The target is the DUF4926 domain-containing protein from Snodgrassella: MDYAAGEKVELGDVVTFAGGLEGIIICCFDTKEYFPDFEYESFTDVCKSGVMIRTYGGGLVHYSYPDYDLILLSKADSKS
The starting binder, a nanobody numbered straight along its chain, and the first parent sequence: QVQLVESGGGSVQAGGSLRLSCAASGYTPSIIAVAWFRQAPGKGDERVAVIFIASGVTNYADSVKGRFTISQDNAKNTVYLQMNSLKPEDTALYYCASYERLTPHTYPFNWGQGTQVTVSS

Computed backbone of the complex, before any changes:
């Protein structure tokens, strides 16, 4: 799964979305990759694809696919 | 902004029943699903039930199937959790969450603050 600009979506990526909000990719539903503190199985009924983003304020936002307003700001480092 | 307020918590003896309410207020353009979560001391959060608002489809955690029922009253913008045959293991802070559609691809979650349920043996 790739951003609209072509980069691969990975856990820990810092993104902007919705015209200026910022957050971190904490789950990639398509690949079943997620941070250990994310309660993945509580969300699979509603979130079938795409990513979960945790905002810096602590909120959760689901993108069903990485549309063009979901923009990579910086890649996760090679280890969390 | 959607605001979720839980009510109906309290203390009951094992085998008893409680009904929780999750009332939504404020701007509610597209709530897709409402879920009940619980957090017991020393445990992670568990989603106990979800209802999809348009279809009425429900799902339950195995630990509560047959004892808990989630339902909706859309005229009152309220989702209920009927909890029967309560066990001490059901003791937790219960809170609701809404899954909302902001755009065709962007779906924020809103959370209530929770209501305490205590089940004594």
């Amino acid at each position: 799964m790739d951003y609209a600009a072509g980069e691969k979506v990975e856990l820990g990526d810092v993104v902007t979305f919705a015209g200026g909000l910022e957050g971190i990719i904490i789950c990639c539903f398509d690949t079943k990759e997620y941070f250990p503190d994310f309660e993945y199985e509580s969300f699979t009924d509603v979130c079938k694809s795409g990513v979960m983003i945790r905002t810096y304020g602590g909120g959760l936002v689901h993108y069903s696919y990485p549309d063009y307003d979901l923009i990579l700001l910086s890649k996760a480092d090679s280890k969390s | 902004q959607v605001q979720l307020v839980e009510s109906g918590g309290g203390s009951v003896q094992a085998g008893g029943s409680l009904r929780l309410s999750c009332a939504a207020s404020g701007y509610t353009p597209s709530i897709i699903a409402v879920a009940w979560f619980r957090q017991a001391p020393g445990k992670g959060d568990e989603r106990v039930a979800v209802i999809f608002i348009a279809s009425g489809v429900t799902n339950y955690a195995d630990s509560v199937k047959g004892r808990f029922t989630i339902s909706q009253d859309n005229a009152k913008n309220t989702v209920y959790l009927q909890m029967n045959s309560l066990k001490p293991e059901d003791t937790a802070l219960y809170y609701c969450a809404s899954y909302e559609r902001l755009t065709p691809h962007t779906y924020p979650f809103n959370w209530g603050q929770g209501t305490q349920v205590t089940v004594s043996s």
Every structure and binding effect described here was computed, not measured, and any of them could be wrong.

Round 1 made two replacements in the binder: N to G at position 59, in CDR2, and Y to N at position 107, in CDR3. Together they were predicted to be very harmful, so the parent sequence stayed. In the parent, N59 only grazed the target's D45, while Y107 lay against H62 and paired with it backbone to backbone. The variant gave no reliable pose, so its contacts can't be read. Both replacements trimmed side chains, which may have cost contact surface, but the pair can't be separated.

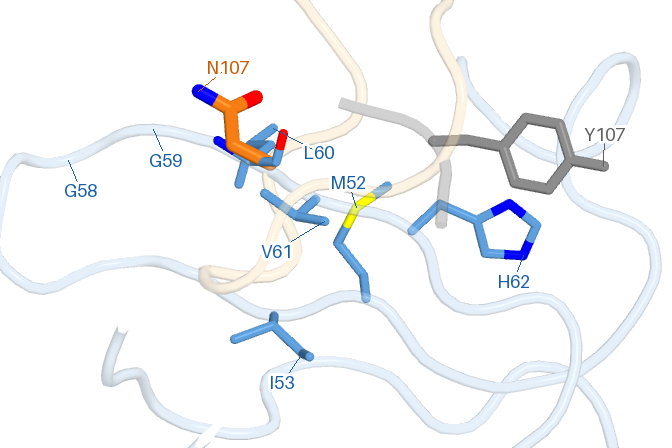
Y to N at position 107, laid onto the earlier design's pose, with target residues including M52, L60, V61 and H62 drawn; the old side chain is gray, the new one orange and the target blue. Here and below, any dashes link polar atoms that lie close in one sampled model; only those that persist from model to model count as bonds in the text.

Round 2 brought Y to L at position 99 and H to N at position 105, both in CDR3. The predicted effect was strongly negative, and the parent sequence was kept. Y99 had rested on V46 and H62 and hydrogen-bonded to H62 and to the backbone of V46. H105 had covered Y63, Y65 and D67 and hydrogen-bonded to D67 and D69. Again the model settled on no dependable pose. Leucine can't make a side-chain hydrogen bond, which may be part of the problem, though asparagine at 105 shares the blame.

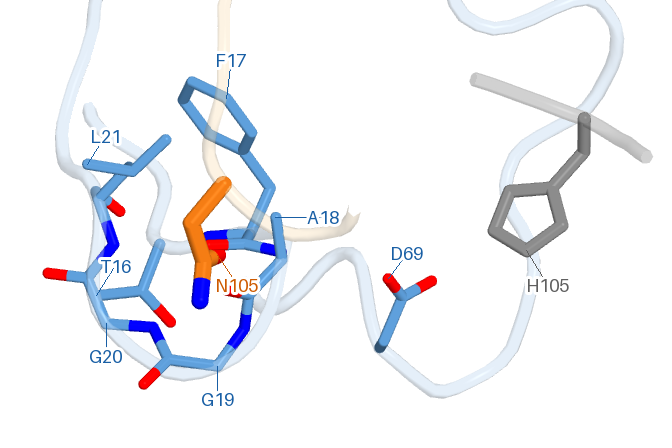
H to N at position 105, laid onto the earlier design's pose, with target residues including F17, L21 and D69 drawn.

Round 3 stayed in CDR2, with F to Y at position 52 and N to S at position 59. The pair was predicted to weaken binding, and the parent sequence went forward unchanged. F52 had packed against D45 and V46. Y52 kept V46 and gained a hydrogen bond to the backbone of D45, but S59 lost even the light touch N59 had on D45. The new hydrogen bond evidently did not make up for the rest; serine's shorter side chain may have contributed.

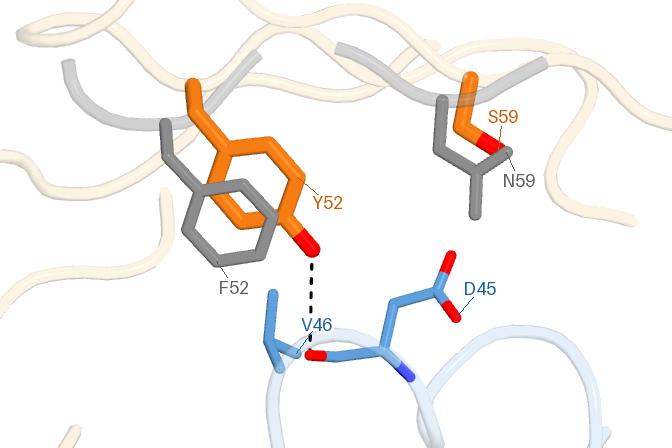
F to Y at position 52 and N to S at position 59, with the target's D45 and V46 drawn.

Round 4 combined V to F at position 50, in CDR2, with Y to S at position 99. The calculation disfavored the combination heavily, so the parent sequence held. V50 had only brushed D45, whereas Y99 had its packing and hydrogen bonds around V46 and H62. No trustworthy pose came back. Serine keeps a hydroxyl but has no ring, so lost packing at 99 is a reasonable suspicion; the bulkier residue at 50 could also have hurt.

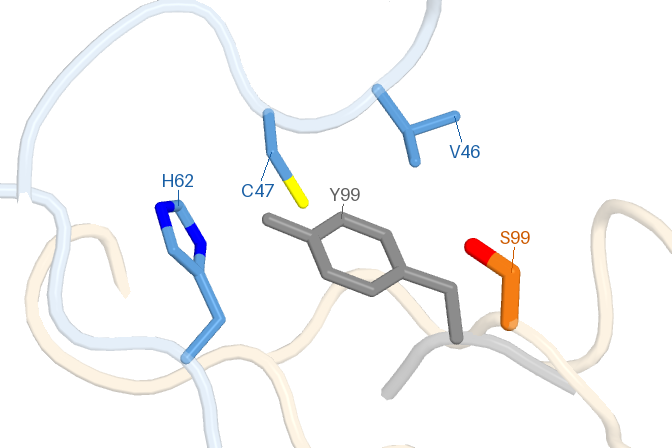
Y to S at position 99, with the target's V46, C47 and H62 drawn.

Round 5 tried F to T at position 52 and Y to W at position 107. Predicted binding fell sharply, and the parent sequence remained. Threonine is much smaller and more polar than the phenylalanine that had covered D45 and V46, and tryptophan is larger than the tyrosine that had sat on H62. Either mismatch in size could have mattered, but without a confident pose the contacts can't say which.

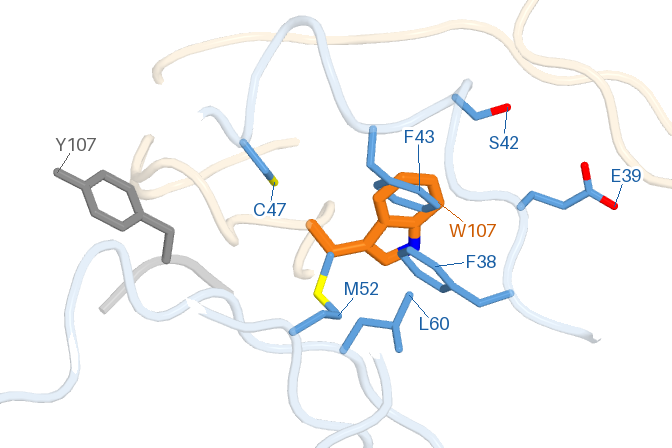
Y to W at position 107, laid onto the earlier design's pose, with target residues including F43, C47, M52 and L60 drawn.

Round 6 set A to Y at position 33, in CDR1, beside F to H at position 109, in CDR3. This was predicted to be very harmful, and the parent sequence was retained. A33 had merely skimmed V46. F109 had been buried among F43, V46, C47, M52 and L60, with a backbone pairing to L60. The variant's pose was unreliable, but placing a more polar histidine in that greasy pocket is a likely contributor.

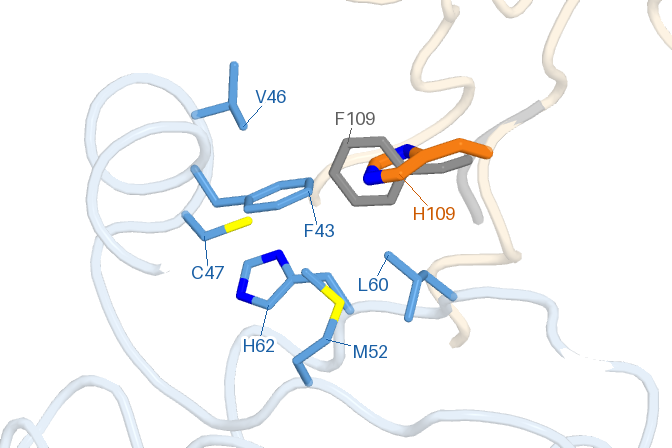
F to H at position 109, laid onto the earlier design's pose, with the target's F43, V46, C47, M52, L60 and H62 drawn.

Round 7 put valine at two CDR3 positions: T to V at 106 and P to V at 108. The predicted effect was positive, and this variant became the parent sequence. T106 had both packed on Y63 and hydrogen-bonded to it; V106 kept only the packing. Position 108 still just grazed L60 and V61. Elsewhere, the backbone of H105 gained a hydrogen bond to S64, while Y99 no longer lay on H62. Valine's greasy side chain may suit the ring of Y63 better, but the two replacements were never tested apart.

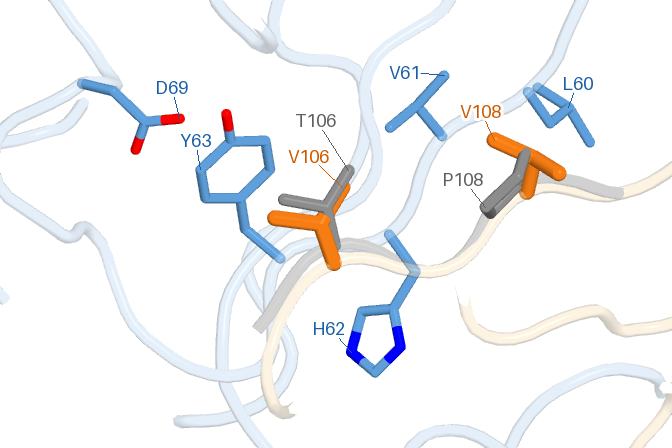
T to V at position 106 and P to V at position 108, with the target's L60, V61, H62, Y63 and D69 drawn.

Round 8 exchanged H for L at position 105 and the new V for F at position 108. Binding was predicted to weaken greatly, so the parent sequence stood. L105 kept its backbone bonds to S64 and its contact with D67, but lost the hydrogen bond to D67 and the packing on Y63 and Y65. F108 gained packing on V61. Leucine cannot answer an acidic residue with a polar group, which probably explains part of the loss.

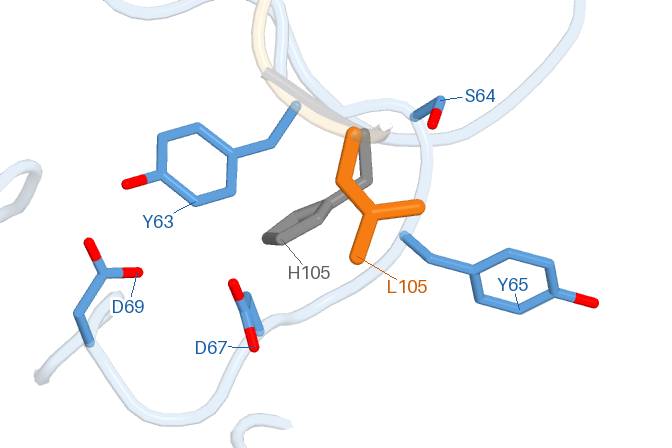
H to L at position 105, with the target's Y63, S64, Y65, D67 and D69 drawn.

Round 9 paired F to R at position 52 with V back to T at position 106. The calculation disfavored this strongly, and the parent sequence did not change. R52 might have been expected to attract the acidic D45, yet it only skimmed D45 and V46, where F52 had packed on both. T106 still packed on Y63, without regaining its earlier hydrogen bond. The lost greasy contact at 52 is the clearer change, though not an isolated one.

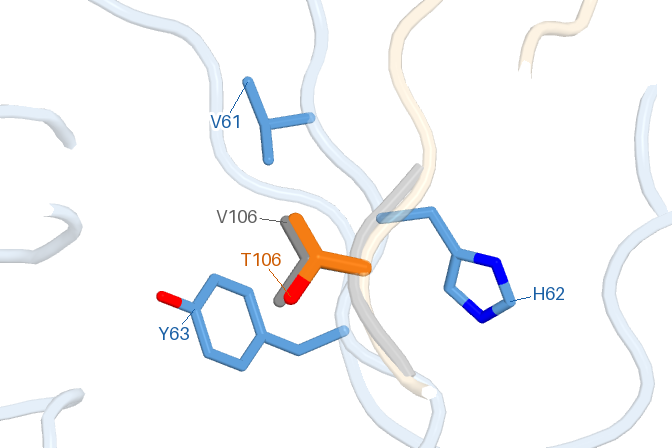
V to T at position 106, with the target's V61, H62 and Y63 drawn.

Round 10 introduced asparagine twice, F to N at position 52 and Y to N at position 107. The result was predicted to be harmful, and the parent sequence was kept. N52 had no lasting contact with the target, and the hydrogen bond that N59 had by then formed with D45 disappeared. N107 kept the backbone pairing with H62 and even added a hydrogen bond to it. The visible losses were therefore in CDR2, where a small polar side chain had replaced a large greasy one.

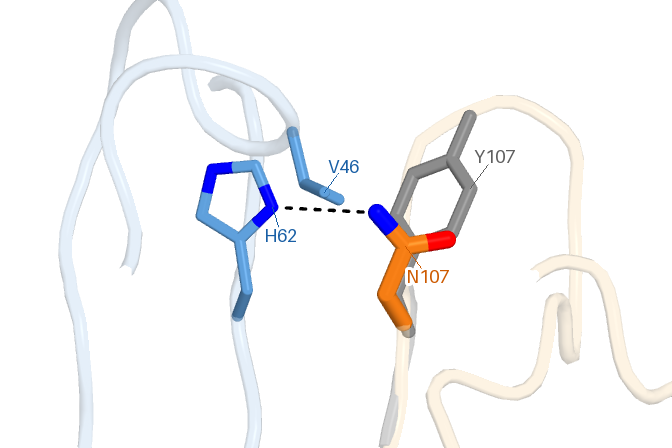
Y to N at position 107, with the target's V46 and H62 drawn.

Round 11 took Y to F at position 107 and F to W at position 109. The pair was favored by the calculation and became the parent sequence. F107 kept its backbone pairing and packed on H62 as well. W109 held every contact F109 had made, and its larger aromatic surface may fill the pocket better. Nearby, F37 reached F43 and the backbone of R47 bonded to S42, while F52 let go of D45 and Y99 lost its bond to the backbone of V46. Credit belongs to the pair.

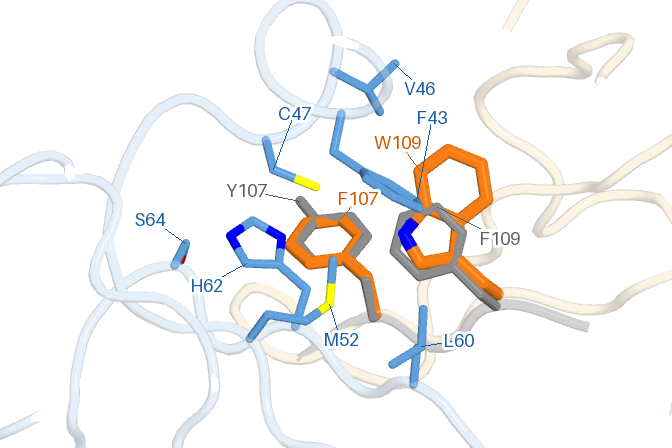
Y to F at position 107 and F to W at position 109, with target residues including F43, V46, M52, L60 and H62 drawn.

Round 12 changed Y to Q at position 99 and returned W to F at position 109. The predicted effect was strongly negative, leaving the parent sequence in place. Y99 had been packing on V46 and C47 and hydrogen-bonding to H62. Glutamine is polar but has no ring, so it could not replace that aromatic packing. No confident pose emerged to show more.

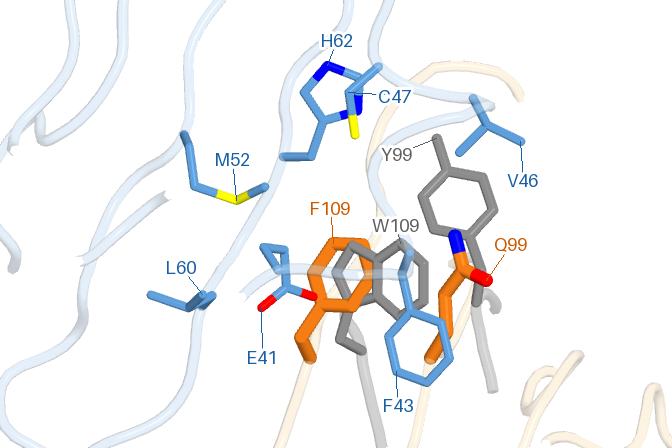
Y to Q at position 99 and W to F at position 109, with target residues including F43, V46, C47, L60 and H62 drawn.

Round 13 joined N to T at position 59 with Y to L at position 99. Predicted binding dropped steeply, and the parent sequence survived. N59 had been hydrogen-bonded to D45, and Y99 to H62. Leucine can't form such a bond through its side chain, a plausible cost, but with no dependable pose the share of each replacement stays unknown.

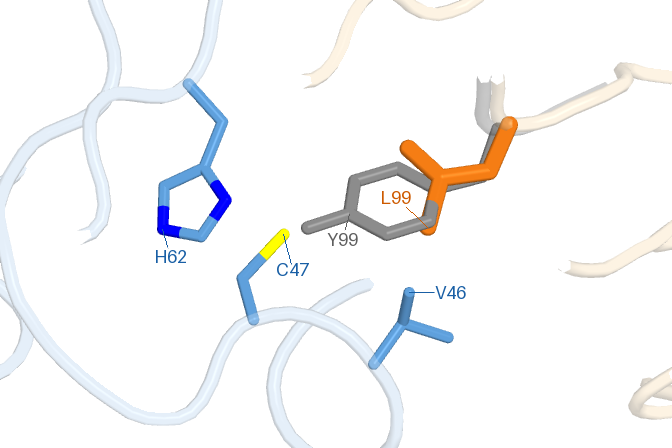
Y to L at position 99, laid onto the earlier design's pose, with the target's V46, C47 and H62 drawn.

Round 14 repeated Y to L at position 99, this time with N to S at position 59. It too was predicted to be very harmful, and the parent sequence carried on. Changing the partner at 59 had not rescued L99. That fits a need for tyrosine's ring and hydroxyl together, though 59 was altered both times and the pose was again unreliable.

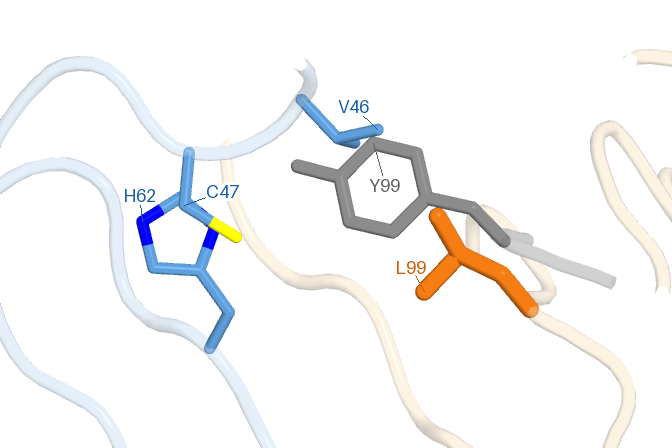
Y to L at position 99, with the target's V46, C47 and H62 drawn.

Round 15 tested V to L at position 106 and W to Y at position 109. Binding was predicted to weaken, so the parent sequence was kept. L106 gained packing on V61 while holding Y63. Y109 stayed against F43, M52 and L60 but lost V46 and C47. The smaller, more polar tyrosine probably filled the pocket less well than tryptophan.

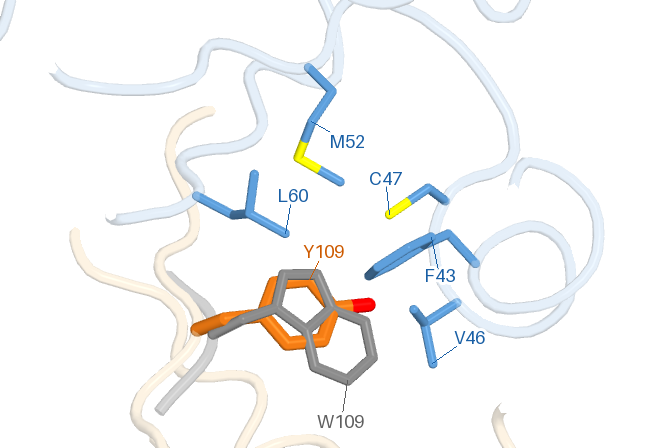
W to Y at position 109, with the target's F43, V46, C47, M52 and L60 drawn.

Round 16 moved to CDR1, with P to D at position 29 and I to E at position 32. The calculation favored the pair, and it became the parent sequence. Neither position had a steady target contact before or after, and F107 even lost its packing on H62. The contacts do not explain this gain.

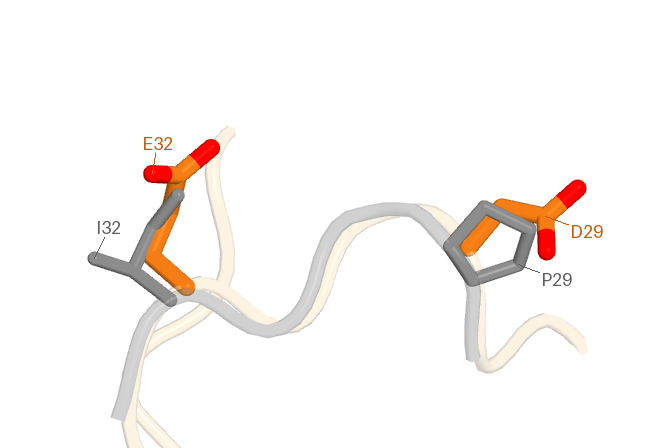
P to D at position 29 and I to E at position 32, with no target residue close enough to be drawn.

Round 17 placed tyrosine at two CDR3 positions, H to Y at 105 and F to Y at 107. The change was predicted to be harmful, and the parent sequence remained. Y105 kept its backbone bonds to S64 and its packing on Y65 and D67, but lost Y63 and the hydrogen bond to D67. Y107 preserved the backbone pairing with H62. The visible loss was at 105, where an aromatic ring alone did not seem to replace histidine.

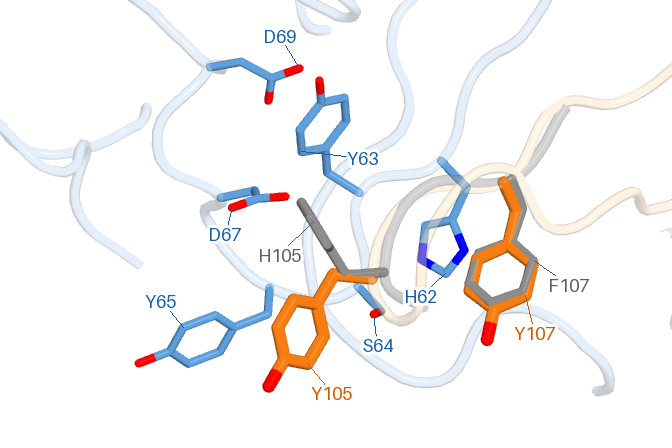
H to Y at position 105 and F to Y at position 107, with target residues including H62, Y63, Y65 and D67 drawn.

Round 18 replaced F with L at position 107 and W with K at position 109. The predicted effect was severely negative, and the parent sequence was left as it was. W109 had been enclosed by F43, V46, C47, M52 and L60. Lysine's positive charge is poorly suited to such greasy surroundings, a likely cause, although L107 came with it and no reliable pose was found.

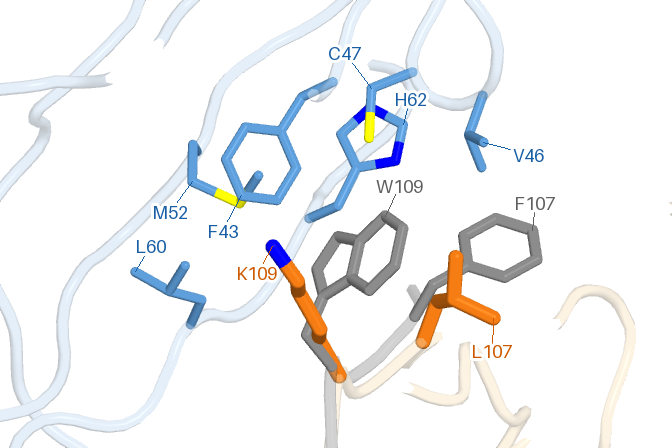
F to L at position 107 and W to K at position 109, laid onto the earlier design's pose, with target residues including F43, M52, L60 and H62 drawn.

The best design was therefore the variant from round 16: QVQLVESGGGSVQAGGSLRLSCAASGYTDSIEAVAWFRQAPGKGDERVAVIFIASGVTNYADSVKGRFTISQDNAKNTVYLQMNSLKPEDTALYYCASYERLTPHVFVWNWGQGTQVTVSS

It carried six replacements, D29, E32, V106, F107, V108 and W109, and was predicted to bind far better than the starting sequence, with a confident modelled interface.

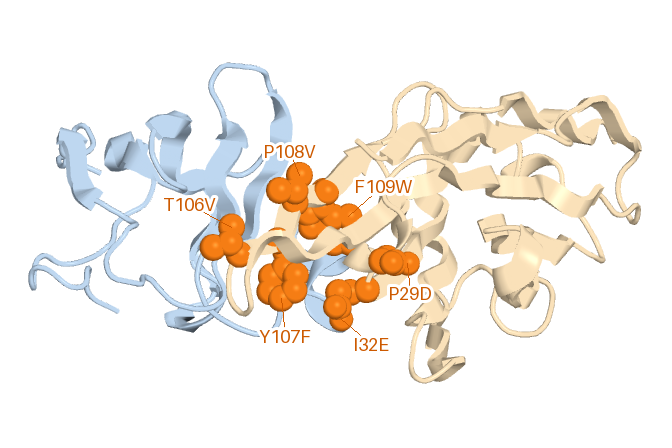
The whole final complex, with the target pale blue, the binder pale orange and the side chains that differ from the start shown as orange spheres.

What this target wants, as far as the predictions go, is a large aromatic residue at 109 to fill the pocket of F43, V46, C47, M52 and L60. Tryptophan was favored there, and histidine, lysine and tyrosine all appeared in disfavored pairs. Position 99 favored tyrosine, which offers both a ring and a hydrogen bond to H62; leucine, serine and glutamine each came with large predicted losses. Position 105 favored histidine, set among Y63, Y65 and D67, over asparagine, leucine or tyrosine.

In CDR2, the predictions favored a greasy aromatic at 52 against V46 and asparagine at 59, which can hydrogen-bond to D45. Valine at 106 suited Y63, and phenylalanine at 107 went with the backbone pairing to H62. The framework's R47, never varied, formed a salt bridge with D45 and is worth keeping.

The things to avoid are polar or charged side chains in the 109 pocket, small or polar ones at 52, and the loss of tyrosine at 99. Acidic residues at 29 and 32 were favored for reasons the contacts don't show. Since every round changed two positions at once, these remain leanings for single positions, not proofs.